The target is the addiction module toxin RelE from Bacteria candidate phyla, possibly a single domain of it. The binder is a nanobody, and both chains are numbered sequentially.

Target sequence: MYELRFHPQVDKELGDLPKLARQATKKIHFPKIASSPFEASKPLSGPRRKFRKYVFSHKGVSYRIVYEIDRDVEVVYVLMVGKREGFYERLKRRVKGG

Starting nanobody: QVKLEESGGGLVQAGGSLRLSCAASGSTSDIYVMGWFRQAPGKEREFVADIFVGWGKTYYADSVKGRFTIYRDNYKNTVYLQMNSLKPEDTAVYYCNARSLLEVERYWGQGTQVTVSS

Computed backbone of the complex, before any changes:
Amino acid sequence: MYELRFHPQVDKELGDLPKLARQATKKIHFPKIASSPFEASKPLSGPRRKFRKYVFSHKGVSYRIVYEIDRDVEVVYVLMVGKREGFYERLKRRVKGG
Amino acid sequence: QVKLEESGGGLVQAGGSLRLSCAASGSTSDIYVMGWFRQAPGKEREFVADIFVGWGKTYYADSVKGRFTIYRDNYKNTVYLQMNSLKPEDTAVYYCNARSLLEVERYWGQGTQVTVSS
Repeated sequence: MYELRFHPQVDKELGDLPKLARQATKKIHFPKIASSPFEASKPLSGPRRKFRKYVFSHKGVSYRIVYEIDRDVEVVYVLMVGKREGFYERLKRRVKGG
Repeated sequence: QVKLEESGGGLVQAGGSLRLSCAASGSTSDIYVMGWFRQAPGKEREFVADIFVGWGKTYYADSVKGRFTIYRDNYKNTVYLQMNSLKPEDTAVYYCNARSLLEVERYWGQGTQVTVSS
């Protein structure tokens, strides 16, 4: 079972979610990622393919969790959480490169 | 490329303290986390502590919580591991590591020996 490590901006992003979506993220989706991080998601495309994207819907709204897996120490670095809109722009700023 | 240089290891009696340093040089602007791992003879390398660059958020292995503190110098690409209340079980080679947002590979230092005697 992988240990999750959260980028500090993820703490802020979780706080910005509706209460029930935040609870579902913490109680359902983070545990699923921790137990099966490779199976739970798909790699991003192109130059960002070392990052993985987990997608879920909650009350008709689609959410994304972006993370990177460190197999050697069984850690998942969670880098972003949020809705589909504006997600790509936030990831771009954190990836720095272009 | 990023180079990591560790220092500060040594021999110390149980209950004592040491501070490890890891200086990063080269193309460091995309490093988002730095940390420490350790490896005792005959054991697998294990996680000790991580720090997220810029914000200073930290994570610790359960075995070192309350005794070890990881922190970073704001003006240098240097991370420190303050190790207090050392035990013989802490004896290991300590490795600095870093992860980049842009590069696939993790960076590792050469390791520094910490030996805790009874």

The site spans the target's strand residues Arg5, Phe6, Glu68, Asp70, Tyr77 and Leu79, loop residues including His7 and Lys50, and helical residues around Pro8 and Val95. All structures are predicted, and the effect of each sequence change is inferred from computation, not measured. Each round mutates the incumbent, the best design so far.

## Round 1

The mutations are p.Tyr32Pro, p.Tyr59Ile and p.Leu102Lys. In CDR1, Tyr32 hydrogen-bonds to target Glu68 and lies against Tyr77 and Leu79. In CDR2, Tyr59 rests on target Arg5 and hydrogen-bonds to the Phe6 backbone. In CDR3, Leu102 touches target Val95 and Lys96.

The variant ranks worse and cannot be placed reliably. Removing two hydrogen-bonding rings is a plausible cause, but the three effects are inseparable.

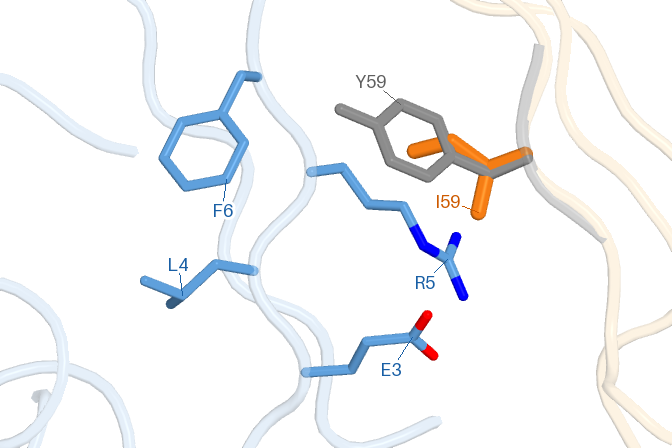
p.Tyr59Ile near target Arg5 and Phe6, overlaid on the earlier pose, with the old side chain gray, the new one orange and target residues blue. The close-ups each come from a single predicted structure, whose polar contacts are dashed; the text counts only contacts that most of the models share.

## Round 2

p.Arg99Pro replaces a CDR3 arginine that forms salt bridges with target Glu68 and Asp70 and leans on Tyr77.

It ranks lower, with no dependable pose. Proline offers no charge to this acidic pair and may also distort the loop.

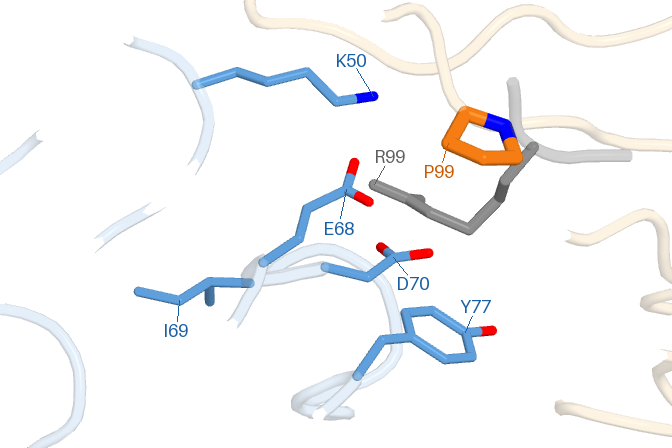
p.Arg99Pro beside target Glu68, Asp70 and Tyr77.

## Round 3

p.Gly54Gln adds a side chain at a CDR2 position with no consistent target contact.

This ranks better and becomes the incumbent. Gln54 finds no regular partner either, while binder Tyr32 loses its packing on target Tyr77 and Leu79, and binder Trp55 leaves target Gln9. The contacts do not explain the gain.

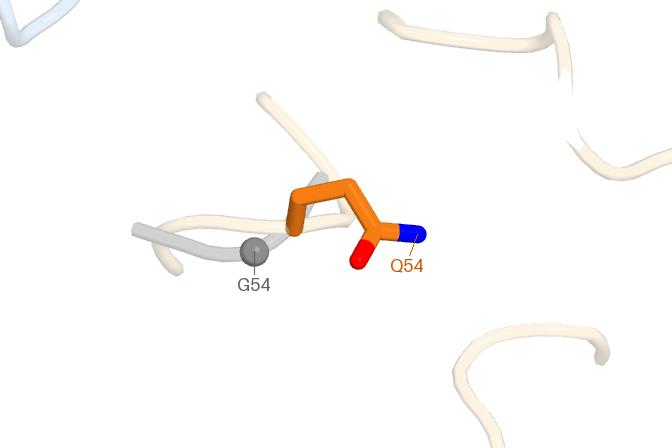
p.Gly54Gln, with no target residue near enough to draw.

## Round 4

p.Tyr32Ser and p.Tyr59Asp remove two tyrosines, which hydrogen-bond to target Glu68 and the Phe6 backbone respectively. The second also covers target Arg5.

The pair ranks worse, and the nanobody sits differently. Ser32 still hydrogen-bonds to target Glu68, but Asp59 has no lasting contact. Aspartate may be too short to stand in for tyrosine, though neither mutation is isolated.

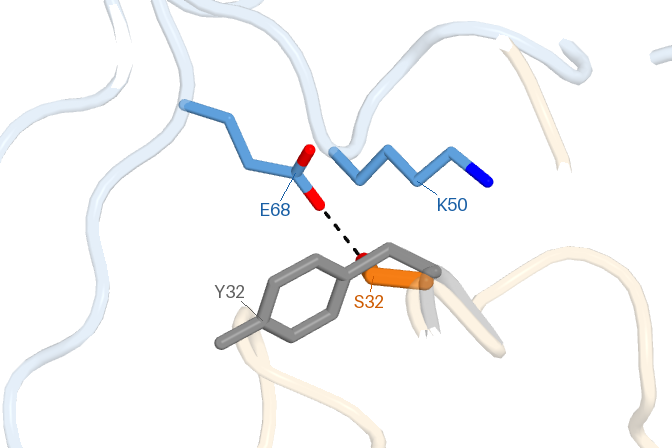
p.Tyr32Ser near target Lys50 and Glu68, with the old binder overlaid on the new pose.

## Round 5

This round combines p.Phe52Ile, p.Trp55Phe and p.Arg106His. In CDR2, Phe52 lies against target Phe6, His7 and Pro8, and Trp55 against the last two. CDR3's Arg106 forms a salt bridge with target Asp70.

The design ranks far lower, and its placement is uncertain. Reduced ring contact could contribute, as could a shorter, mostly neutral histidine facing the acid.

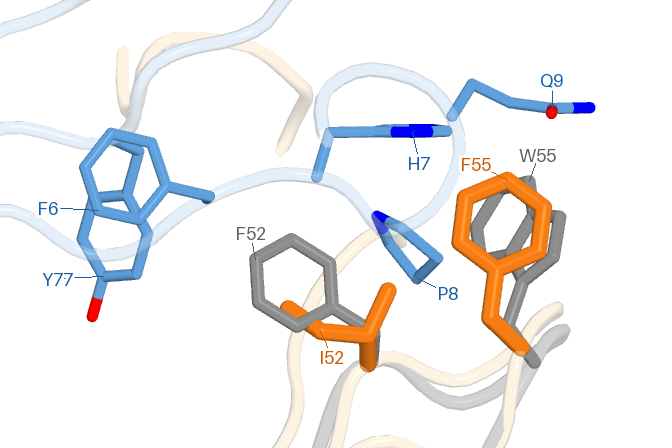
p.Trp55Phe and p.Phe52Ile near target Phe6, His7 and Pro8, overlaid on the earlier pose.

## Round 6

Here the mutations are p.Val33Asn, p.Asp50Thr and p.Phe52Trp. CDR1's Val33 touches target Tyr77. CDR2's Asp50 hydrogen-bonds to that same tyrosine and pairs with target Arg5, while Phe52 covers target Phe6 to Pro8.

The result ranks far worse, without a trustworthy pose. Threonine cannot keep the salt bridge, asparagine makes a nonpolar contact polar, and tryptophan may crowd the site. Any of these could be responsible.

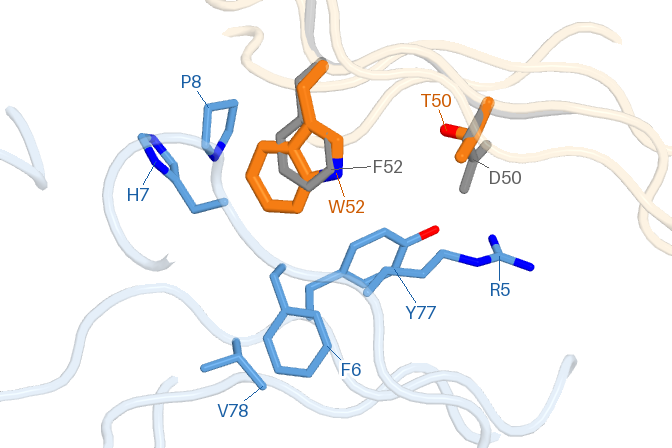
p.Phe52Trp and p.Asp50Thr near target Arg5, Phe6, His7, Pro8 and Tyr77, overlaid on the earlier pose.

## Round 7

p.Val104Pro alters a CDR3 residue that only grazes target Lys50.

It ranks about level and is not kept. Pro104 is just as peripheral, which probably explains the tolerance. Elsewhere, binder Tyr32 replaces Leu101 against target Leu79, and binder Arg99 adds packing on target Glu68.

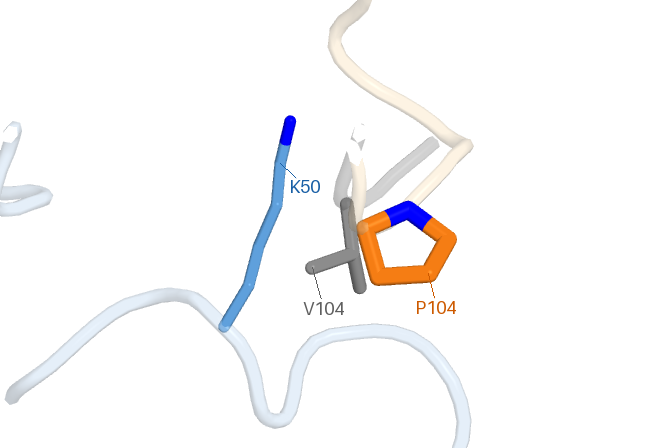
p.Val104Pro near target Lys50.

## Round 8

p.Asp50Val, p.Arg99His and p.Leu101Gly come together. Asp50 engages target Arg5 and Tyr77, Arg99 bridges target Glu68 and Asp70, and CDR3's Leu101 rests on target Leu79.

They rank far below the incumbent, and no convincing pose emerges. Losing charge pairing at two places, along with a hydrophobic side chain, is a likely explanation.

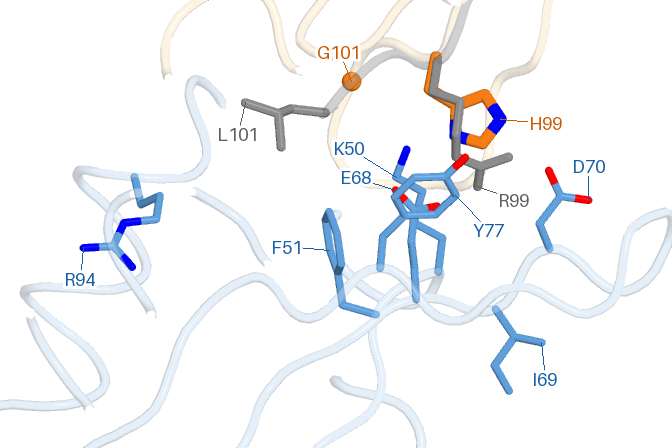
p.Arg99His and p.Leu101Gly near target Phe51, Glu68, Asp70, Tyr77 and Arg94, overlaid on the earlier pose.

## Round 9

p.Val33Leu lengthens a side chain lying against target Tyr77.

The ranking is essentially unchanged, so the incumbent stays. Leu33 touches the same ring, suggesting that either aliphatic residue serves. Binder Tyr32 again takes over target Leu79 from Leu101.

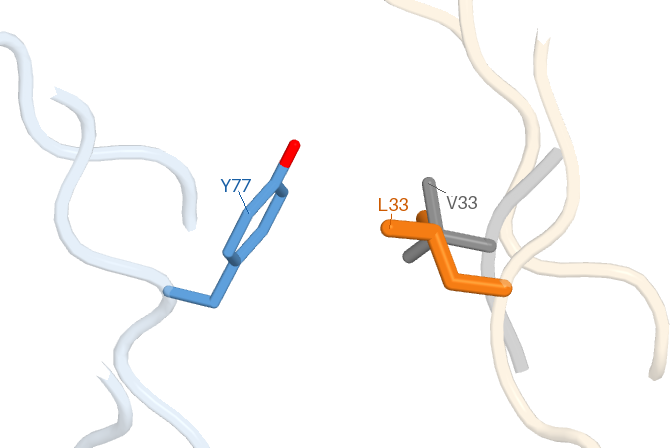
p.Val33Leu beside target Tyr77.

## Round 10

The mutations are p.Lys57Arg, p.Tyr59His and p.Leu101Ile. CDR2's Lys57 pairs with target Asp11 and touches Pro8, and both it and Tyr59 hydrogen-bond to the target's Phe6 backbone. Leu101 contacts target Leu79.

Although each swap is fairly conservative, the set ranks worse and has no reliable placement. Backbone hydrogen bonds may demand a precise reach, which both CDR2 mutations alter.

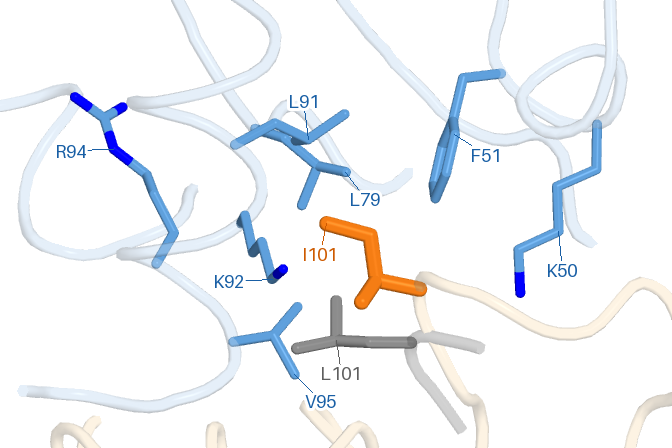
p.Leu101Ile among target Phe51, Leu79, Leu91 and Val95.

## Round 11

p.Phe52Arg, p.Lys57Arg and p.Arg99Ile change the ring against target Phe6 to Pro8, the lysine paired with target Asp11, and the arginine bridging target Glu68 and Asp70.

This combination ranks far lower, its pose unresolved. It plausibly suffers from putting charge at a packing position while withdrawing charge from the acidic pair.

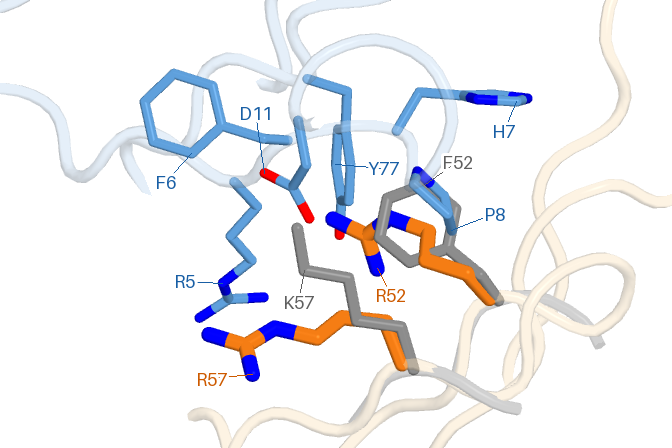
p.Phe52Arg and p.Lys57Arg near target Phe6, His7, Pro8 and Asp11, overlaid on the earlier pose.

## Round 12

p.Tyr59Leu alone replaces the tyrosine that lies on target Arg5 and hydrogen-bonds to the Phe6 backbone.

The single mutation ranks far worse and leaves no credible pose. Tyrosine probably suits this strand because it combines a flat face for the arginine with a far-reaching hydroxyl. Isoleucine, aspartate, histidine and leucine all lack that combination.

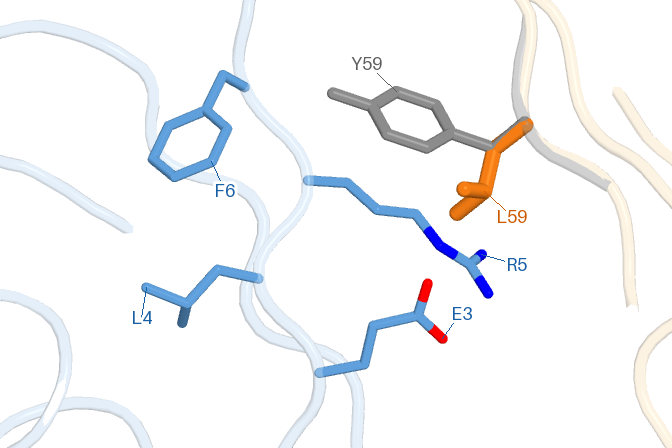
p.Tyr59Leu near target Arg5 and Phe6, overlaid on the earlier pose.

## Round 13

p.Trp55Met and p.Arg99Tyr replace the ring on target His7 and Pro8 and the partner of target Glu68 and Asp70.

The variant ranks far lower and cannot be positioned with confidence. Like proline, histidine and isoleucine, tyrosine lacks arginine's dependable positive charge, so lost salt bridges are a reasonable suspect. Methionine's share is unknown.

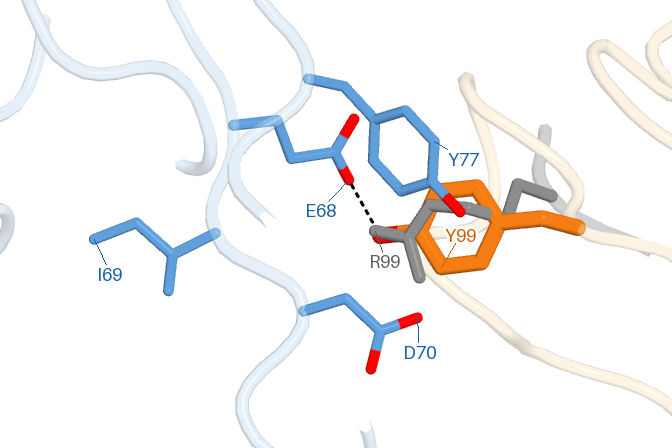
p.Arg99Tyr beside target Glu68, Asp70 and Tyr77.

## Round 14

This round introduces p.Trp55Leu, p.Leu102Glu and p.Glu105Gly. Trp55 lies on target His7 and Pro8. In CDR3, Leu102 now only brushes target Pro47, Lys50 and Val95, and Glu105 has no persistent contact.

The design ranks far better, and all three carry forward. Leu55 keeps target Pro8, Glu102 skims target Lys50, and Gly105 remains uninvolved. Binder Gln54 gains target His7, and binder Tyr32 regains target Tyr77 and Leu79 as Leu101 leaves the latter. A smaller residue 55 may make room for Gln54, and glutamate may suit the basic surroundings, but no mutation can be credited individually.

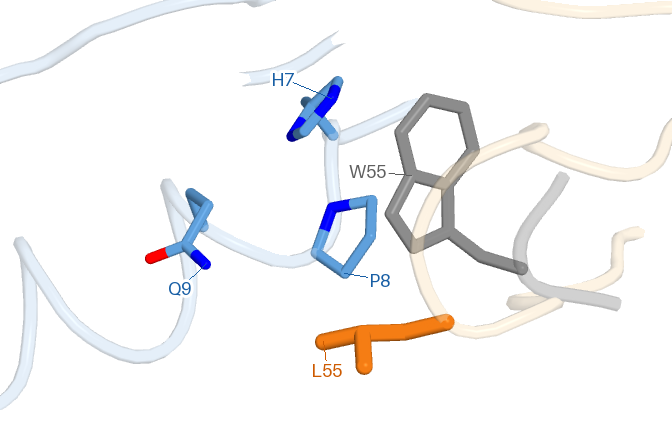
p.Trp55Leu near target His7, Pro8 and Gln9.

## Round 15

p.Gln54Lys and p.Tyr59Arg are next. Gln54 now touches target His7 and Arg94, while Tyr59 still engages target Arg5 and the Phe6 backbone.

Together they rank far worse, with no settled pose. Each puts positive charge near a target arginine, so repulsion may compound the loss of the tyrosine's ring and hydroxyl.

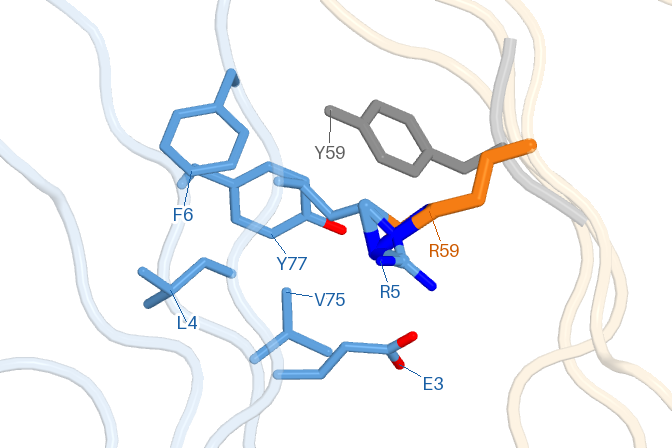
p.Tyr59Arg near target Glu3, Arg5, Phe6 and Tyr77.

## Round 16

p.Val33Leu returns, this time with p.Glu103Ser. Val33 contacts target Tyr77, and CDR3's Glu103 makes only glancing contact with target Lys50.

The pair ranks higher and becomes the incumbent. Leu33 stays on target Tyr77, which binder Tyr32 leaves, and Ser103 makes a backbone hydrogen bond to target Lys50. Serine may help the loop settle there. It is the likelier contributor given round 9, although that round used a different incumbent.

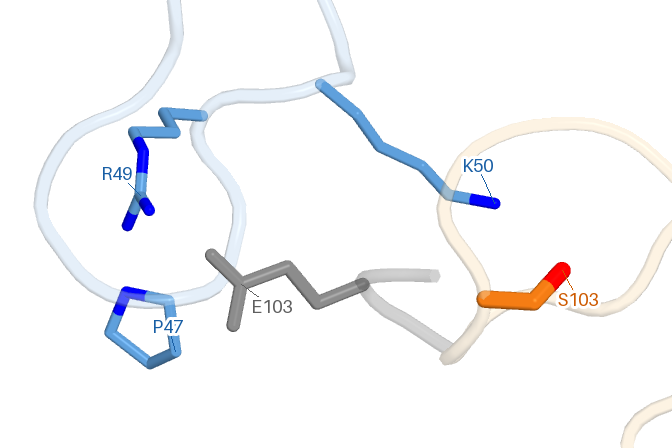
p.Glu103Ser near target Pro47, Arg49 and Lys50.

## The resulting design

The round 16 design is the best overall and ranks far better than the start, with moderate confidence in its predicted interface. It carries p.Val33Leu, p.Gly54Gln, p.Trp55Leu, p.Leu102Glu, p.Glu103Ser and p.Glu105Gly.

Final sequence: QVKLEESGGGLVQAGGSLRLSCAASGSTSDIYLMGWFRQAPGKEREFVADIFVQLGKTYYADSVKGRFTIYRDNYKNTVYLQMNSLKPEDTAVYYCNARSLESVGRYWGQGTQVTVSS

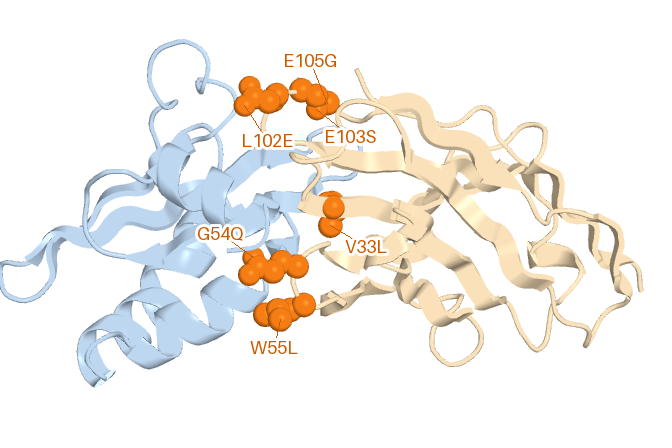
The final complex, with the target pale blue, the binder pale orange and side chains that differ from the start as orange spheres.

## What the target wants

The predictions favor keeping binder Tyr59 against target Arg5 and the Phe6 backbone, and binder Arg99 at target Glu68 and Asp70. Replacing either alone lowers the ranking.

Combined mutations give weaker support for other binder residues: acidic Asp50 at target Arg5, basic Lys57 and Arg106 at target Asp11 and Asp70, aromatic Phe52 along target Phe6 to Pro8, and Tyr32 hydrogen-bonding to target Glu68. Framework Phe37 and Phe47, never varied, rest on target Val73 and Arg5.

Gains come from around this core. The predictions favor binder Gln54 near target His7 and accept aliphatic residues at binder positions 33 and 55. In the final model, binder Leu101 nestles among target Phe51, Leu91, Lys92 and Val95. Binder Glu102 reaches target Tyr88 and Lys92, and the backbones of binder Ser100 and Ser103 hydrogen-bond to target Lys50.

The predictions disfavor removing the core salt bridges, trading Tyr59 for a side chain without its ring and hydroxyl, and, more tentatively, adding positive charge beside the target's arginines.